Q: What surface does this antibody Fv cover on its target, Capnocytophaga elongation factor Tu (possibly just one domain of it)?

The target sequence: MRINANLFLYKEGRKTPFSNGYRPLFSINGKNYSGEIHLKDRNYLSPGEKSIVKIVFFHDYLELQVGEILYFSEDTRIILGEIEVLEID

The starting Fv: VH: QVQLLQSGAELVRPGSSVKISCKASGYTFTSYIMHWVKQRPGQGLEWIGQIIPKYGTTHYNGNFRDKATLTADKSSSTAYMHLSSLTSEDSAVYFCARLISFGESKDYWGQGTLVTVSA VL: DIQMTQSPASLSVSVGETVTITCRASENVQFFLIWYQQKQGKSPQLLVYAIYRLGDGVPSRFSGSGSGTQYSLKINSLQSEDFGSYYCQHMSSYPYTFGAGTKLEIK

Folding the sequences together gives this model.
Amino acid sequence: MRINANLFLYKEGRKTPFSNGYRPLFSINGKNYSGEIHLKDRNYLSPGEKSIVKIVFFHDYLELQVGEILYFSEDTRIILGEIEVLEID
Amino acid sequence: QVQLLQSGAELVRPGSSVKISCKASGYTFTSYIMHWVKQRPGQGLEWIGQIIPKYGTTHYNGNFRDKATLTADKSSSTAYMHLSSLTSEDSAVYFCARLISFGESKDYWGQGTLVTVSA
Amino acid sequence: DIQMTQSPASLSVSVGETVTITCRASENVQFFLIWYQQKQGKSPQLLVYAIYRLGDGVPSRFSGSGSGTQYSLKINSLQSEDFGSYYCQHMSSYPYTFGAGTKLEIK
């Protein structure tokens, strides 16, 4: 399943930038799903930055809606940032 | 300054209906989800549902699916909630709210609309 | 539907005390846990979102914590303006249910 999203990497989230292919966990309906982040016009995204991204989830069908906020993490305990769903392919 | 201004108090009879308005100002109305919340006197909060004003898309709490109808008028930046077949159980304060949104750390609530259903 | 069990229902405390309010969800709500404050006769206001992130302008004496199905709101060194009602809410899945609330009263 593929979406376009606004992504906000919190300043206090990661210590370092991430690049294309970053696969954090997204919290959806009480479960965690891996999604691969693809940057559009840049090689990396630094803590505190926002960007429109494409996210590819390995699940084919997730119940997502345009305007929905999702949180992402690497350990399911510390929130690294948030996304807003813009478009669902 | 973001503001949600609701219509005034309603005193209505059982079996009638009421339409509550929520006029938004100070932000782009179509960019944010609008929520509606019920609070009976001396009671807690109950989520009624939401509307996405840009598309008119709604989601309802199942307890309100046959009670409430949410609409939005983009040209006037106003959200509406229609309550039908009123009973004493519908006597409450009703809020519209722009709850936590992407990239923000603040919410915005209307002042509430008191609906009193009296025989 | 996910039920939110909030406790205590009411609490009588003095200024300067530390208060903990708990909320238990019937299912894991992940990071979609929110706390509100409502003063008598006023609309609710955001205190905490995403379990532990403070709302804008919220004093640092407020803190949120929890994971899985159990969540807490802590108020350190309670101030006179902190009296009122507190509600948890989840936004993990529809419907976005609230806890029954906790009324915080001056002793």

A: It covers several strands and their loops, including N6 to E12, S27 to N32, Q65 to Y71 and T76 to E84. Target residues have no prefix, while H: and L: mark the heavy and light chains, each numbered sequentially. All structures and outcomes here are computed, with no experimental check. Each mutant is compared with the parent, the best design up to that point.

Q: Any binding benefit from L:R53T?

A: None. It's a large predicted liability. In CDR-L2, L:R53 lies against Y10 and forms a salt bridge with E12. The mutant cannot be placed reliably, but short, neutral threonine would presumably give up both the reach and the charge pairing.

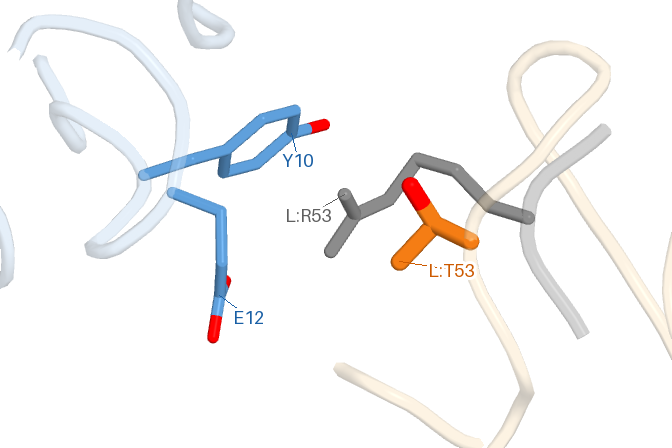
L:R53T beside Y10 and E12, with the old side chain gray, the new one orange and target residues blue. The close-ups each come from a single predicted structure, whose polar contacts are dashed; a bond that most other predictions lack is treated as absent in the text.

Q: Say what H:F102Y does to the interaction with the target.

A: It greatly loosens the predicted interaction. H:F102, in CDR-H3, nestles among N6, L7, F8, I69, E82, I83 and E84. Tyrosine leaves the binding mode uncertain, perhaps because its hydroxyl finds neither room nor a partner there.

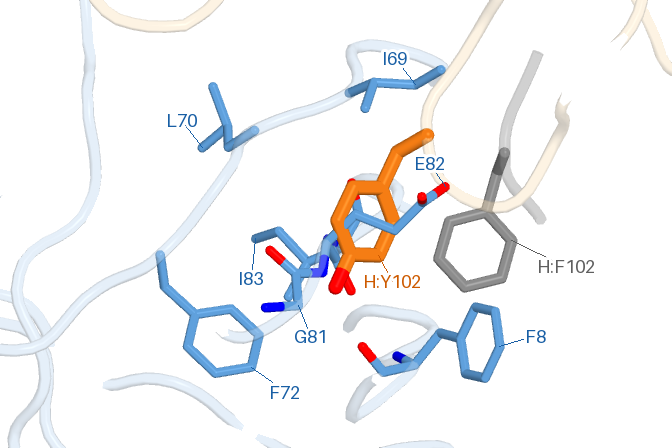
H:F102Y laid onto the parent's pose, near F8, I69, L70 and I83.

Q: Any binding penalty from L:S92T?

A: Yes, a predicted penalty. L:S92, in CDR-L3, hydrogen-bonds to the backbone of G30. Threonine keeps a hydroxyl yet yields no dependable pose, so its branching methyl may crowd this loop.

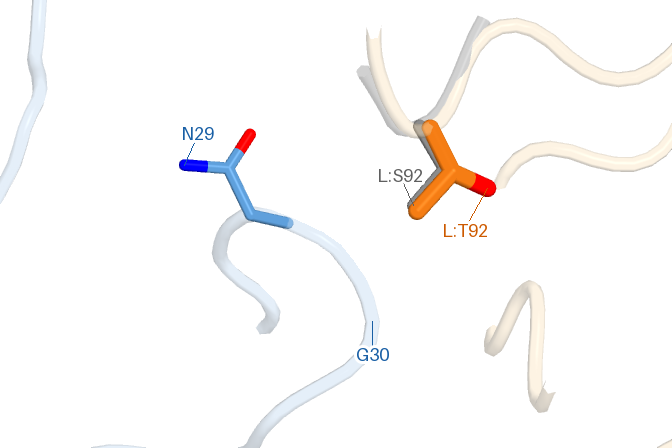
L:S92T beside N29 and G30.

Q: Does H:F102I weaken or strengthen the association with the target?

A: It sharply weakens the modelled association, and no clear pose emerges. Isoleucine is hydrophobic too, but probably cannot fill the space that the flat ring occupies between F8 and I83.

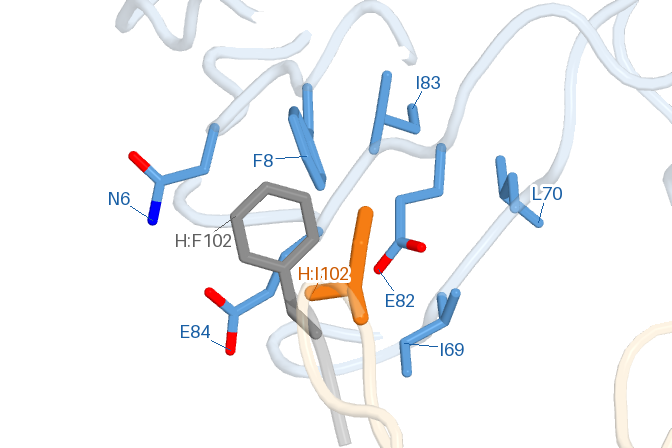
H:F102I overlaid on the parent's pose, near F8, I69 and I83.

Q: What is the expected affinity change for L:F31L?

A: A large predicted decrease. L:F31, in CDR-L1, rests against Y71, S73, T76, R77 and I79. The mutant's placement is unresolved, though leucine likely offers too little flat surface for this patch.

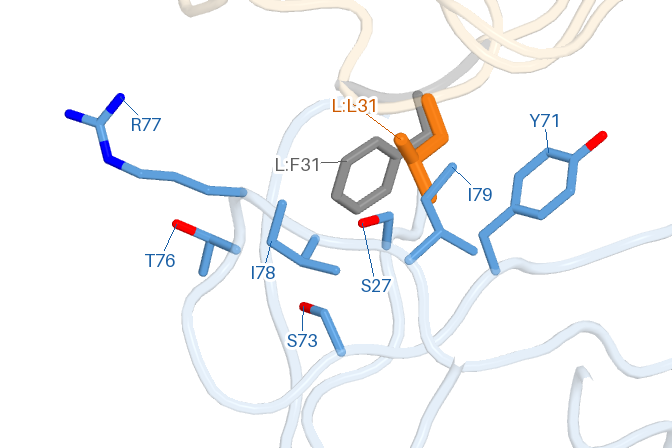
L:F31L superimposed on the parent's pose, near Y71, T76 and I79.

Q: Is binding gained or reduced with L:F31M?

A: Much reduced in the prediction, again without a trustworthy pose. Methionine is longer and more flexible than leucine, but that apparently cannot replace a rigid ring next to Y71 and I79.

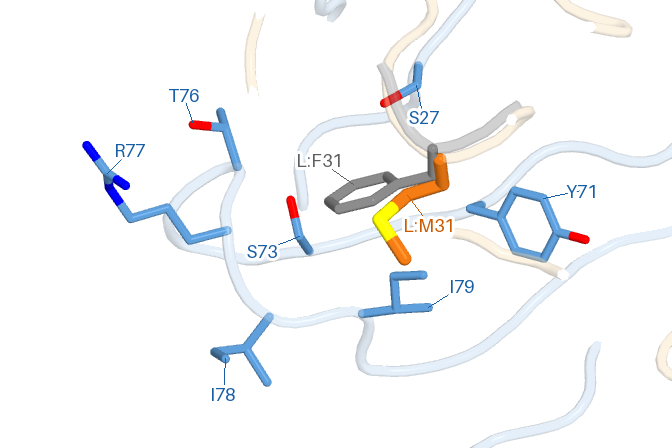
L:F31M laid onto the parent's pose, near Y71, R77 and I79.

Q: Any binding benefit from L:S92A?

A: No predicted benefit or harm, so the parent stays. Alanine drops the hydrogen bond to G30 and only grazes N29, while L:Q30 loses its bond to N32. Neither bond seems essential.

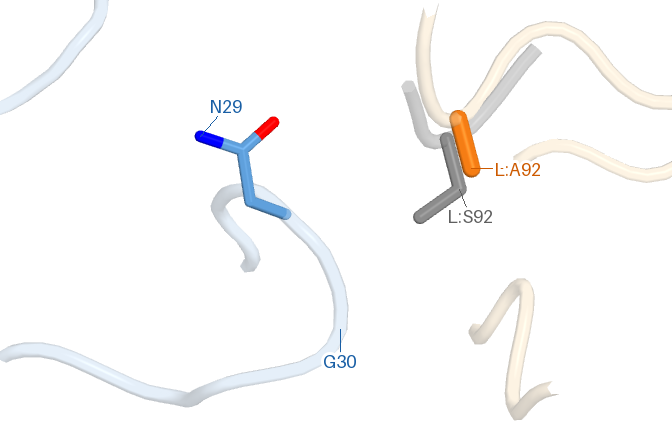
L:S92A beside N29 and G30.

Q: Say what H:Q50I does to the interaction.

A: It loosens the modelled interaction. H:Q50, in CDR-H2, only brushes Q65, and the mutant has no well-defined pose. So slight a contact doesn't explain the loss.

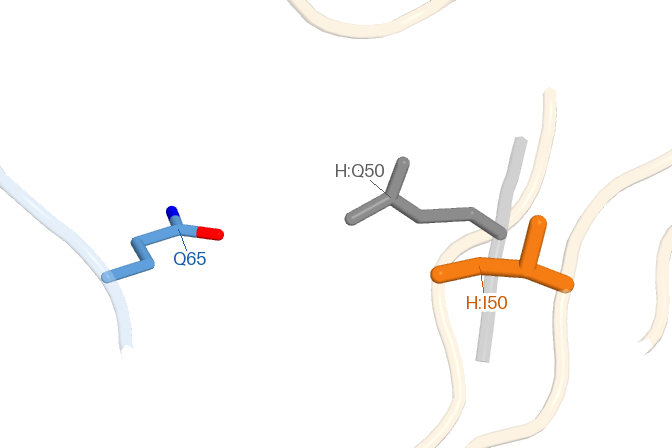
H:Q50I beside Q65.

Q: Any binding penalty from H:F102P?

A: Yes, a heavy predicted penalty, with the docking left in doubt. Proline removes the aromatic ring and constrains the backbone, which might also disturb the neighboring hydrogen bond from H:G103 to E82.

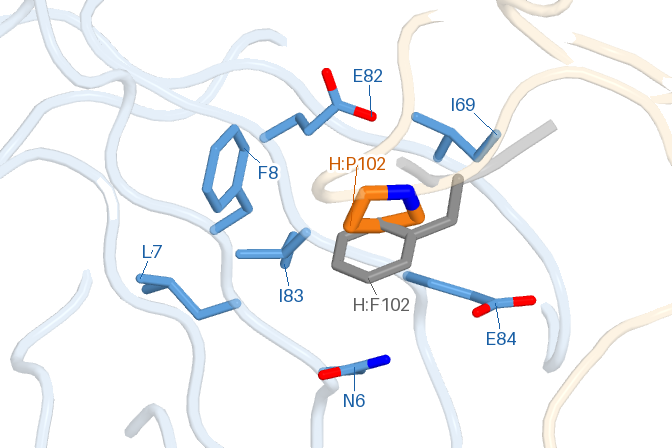
H:F102P near F8, E82 and I83.

Q: Does L:Y94L weaken or strengthen the association?

A: It weakens the computed association. L:Y94, in CDR-L3, both leans on Q65 and hydrogen-bonds to it. Leucine gives no reliable structure, and its nonpolar side chain seems a poor match for that amide.

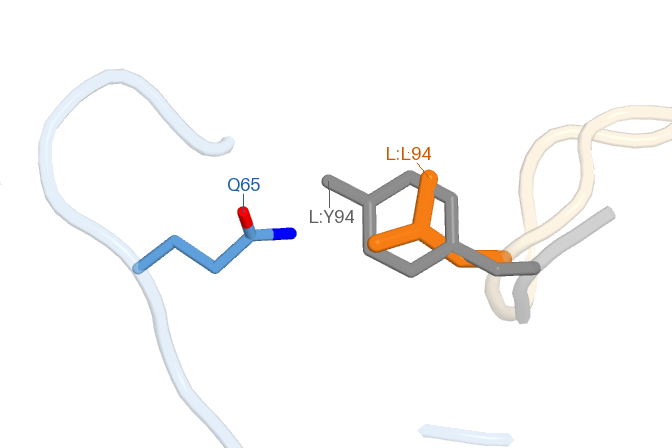
L:Y94L beside Q65.

Q: What is the expected affinity change for L:S92N?

A: A predicted increase, making this mutant the parent. Asparagine trades serine's bond to G30 for packing against N29, and L:Q30 gains a hydrogen bond to the K31 backbone. A longer polar side chain, without threonine's branch next to the backbone, may fit this loop better.

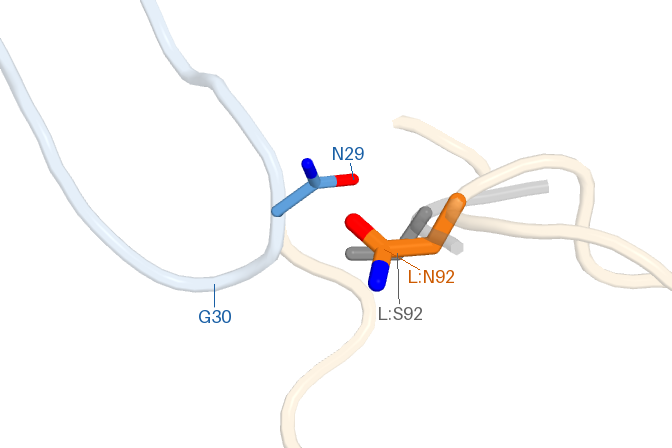
L:S92N beside N29 and G30.

Q: Is binding gained or reduced with H:G103E?

A: Predicted binding is greatly reduced. H:G103, in CDR-H3, hydrogen-bonds through its backbone to E82. The mutant's pose is uncertain, but glutamate plausibly adds bulk at a close approach and sets one negative charge against another.

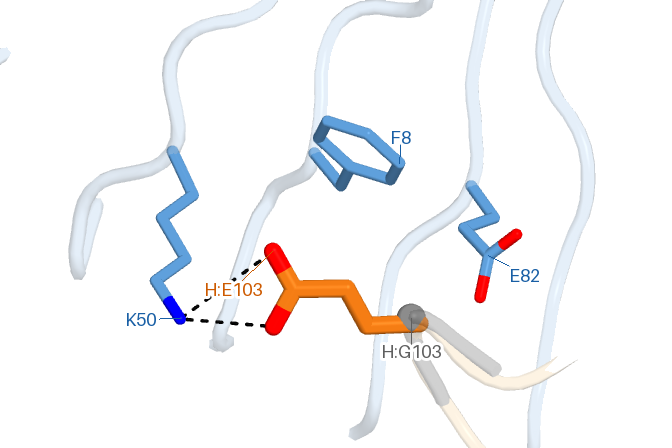
H:G103E near F8, K50 and E82.

Q: Any binding benefit from H:I52Y?

A: Yes, a large predicted benefit, and the edit is carried forward. In CDR-H2, isoleucine scarcely reaches V66, whereas tyrosine packs against it. The added nonpolar contact appears to outweigh the hydrogen bond lost between H:H59 and Q65.

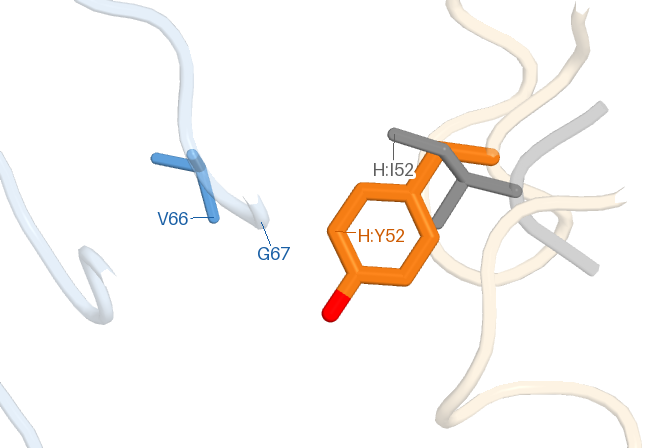
H:I52Y beside V66 and G67.

Q: Say what L:F31Y does to the interaction.

A: It loosens the predicted interaction severely, leaving no convincing pose. The ring is retained, so the hydroxyl is the likely trouble in the patch around Y71, T76 and I79. Together with leucine and methionine, this suggests a close fit to phenylalanine.

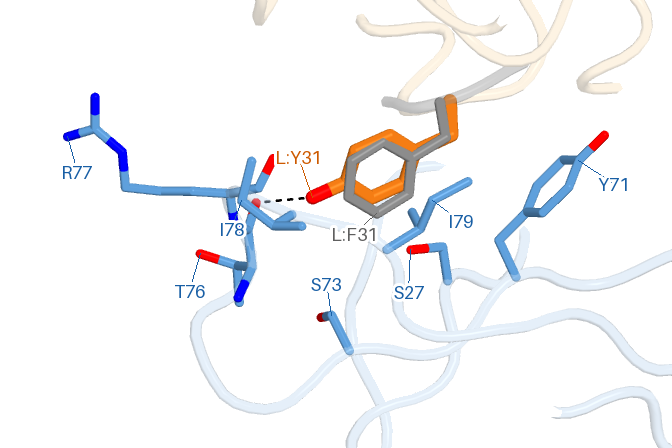
L:F31Y near Y71, S73, T76 and I79.

Q: Any binding penalty from L:F32Y?

A: None; it's a large predicted bonus, and this becomes the parent. In CDR-L1, tyrosine keeps phenylalanine's packing on S27, L70 and Y71 and adds hydrogen bonds to the backbones of S27 and Y71. L:F31 also gains contact with S27. The hydroxyl probably pays here because backbone partners lie within reach.

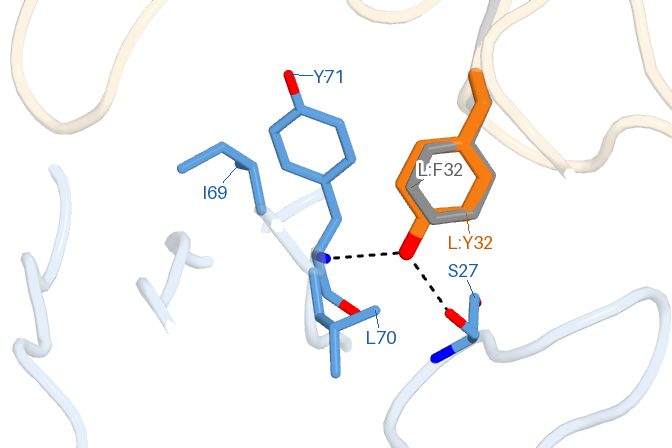
L:F32Y near S27, I69, L70 and Y71.

Q: Does H:I33N weaken or strengthen the association?

A: It weakens the predicted association. H:I33, in CDR-H1, sits against G67, while asparagine makes no lasting target contact. H:Y52 also leaves G67 and H:H59 leaves Q65, although H:F102 picks up I69. Isoleucine's nonpolar bulk may hold this edge of the interface together.

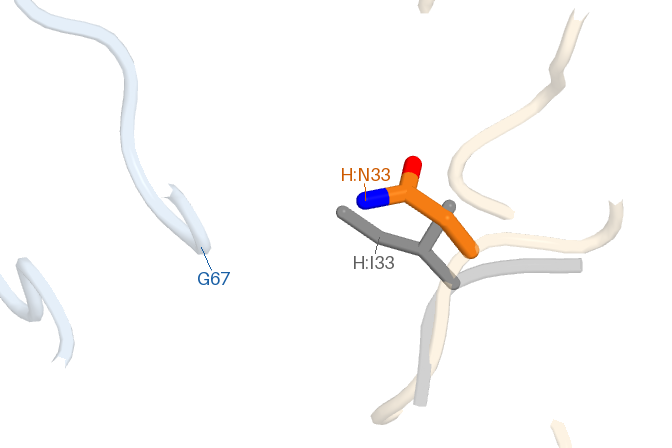
H:I33N beside G67.

Q: What is the expected affinity change for H:F102I on the current parent?

A: A large predicted decrease. Isoleucine keeps N6, E82, I83 and E84 and adds I69, but loses L7 and F8. H:H59 regains its bond to Q65, yet H:Y52 loses G67, L:F31 loses S27, and L:Q30 loses a bond to the I28 backbone. The ring's reach to L7 and F8 seems to help seat the whole Fv.

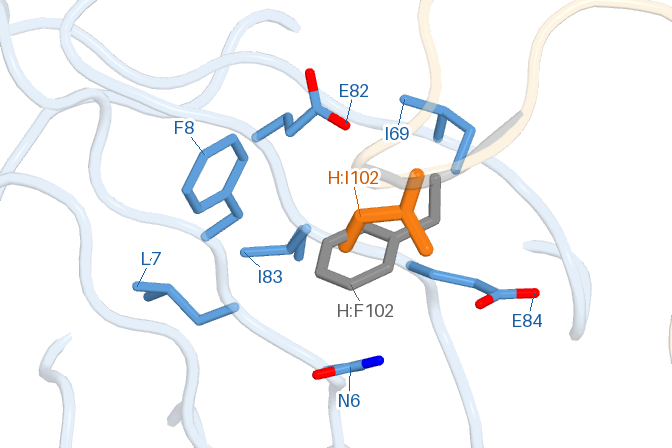
H:F102I near N6, L7, F8, I69 and I83.

Q: Which design comes out best overall?

A: The one combining L:S92N, H:I52Y and L:F32Y. It is predicted to bind far better than the start, with a confidently modelled interface.

Its sequence: VH: QVQLLQSGAELVRPGSSVKISCKASGYTFTSYIMHWVKQRPGQGLEWIGQIYPKYGTTHYNGNFRDKATLTADKSSSTAYMHLSSLTSEDSAVYFCARLISFGESKDYWGQGTLVTVSA VL: DIQMTQSPASLSVSVGETVTITCRASENVQFYLIWYQQKQGKSPQLLVYAIYRLGDGVPSRFSGSGSGTQYSLKINSLQSEDFGSYYCQHMNSYPYTFGAGTKLEIK

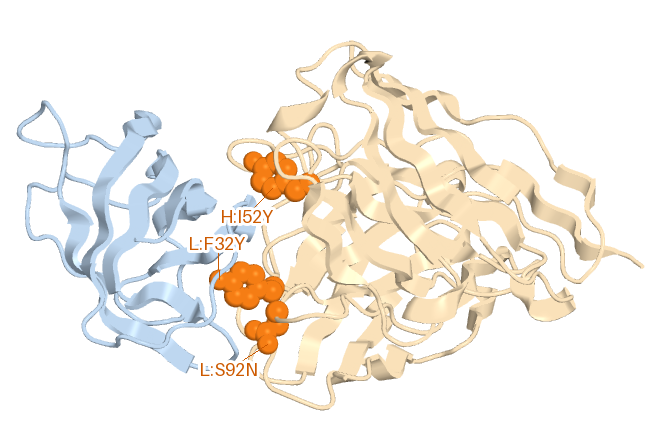
The final complex, with the target pale blue, the binder pale orange and side chains that differ from the start as orange spheres.

Q: What does this target want from a binder?

A: The predictions favor phenylalanine at two anchors: H:F102 against L7, F8 and I83, and L:F31 against Y71 and I79. They favor tyrosine at L:Y32, where a hydroxyl can bond to the target's backbone, and at H:Y52, where a larger side chain reaches V66 and G67. They also favor a long positive side chain at L:R53 for E12, glycine at H:G103 beside E82, nonpolar H:I33 on G67, and polar L:N92 by N29, next to the hydrogen bonds made by L:Q30. H:Q50 and L:Y94 look worth keeping, though neither is a prominent contact in the final model.

They disfavor removing either anchor ring or adding a hydroxyl to it, placing an acid beside E82, giving up the salt bridge to E12, and putting threonine in place of L:N92.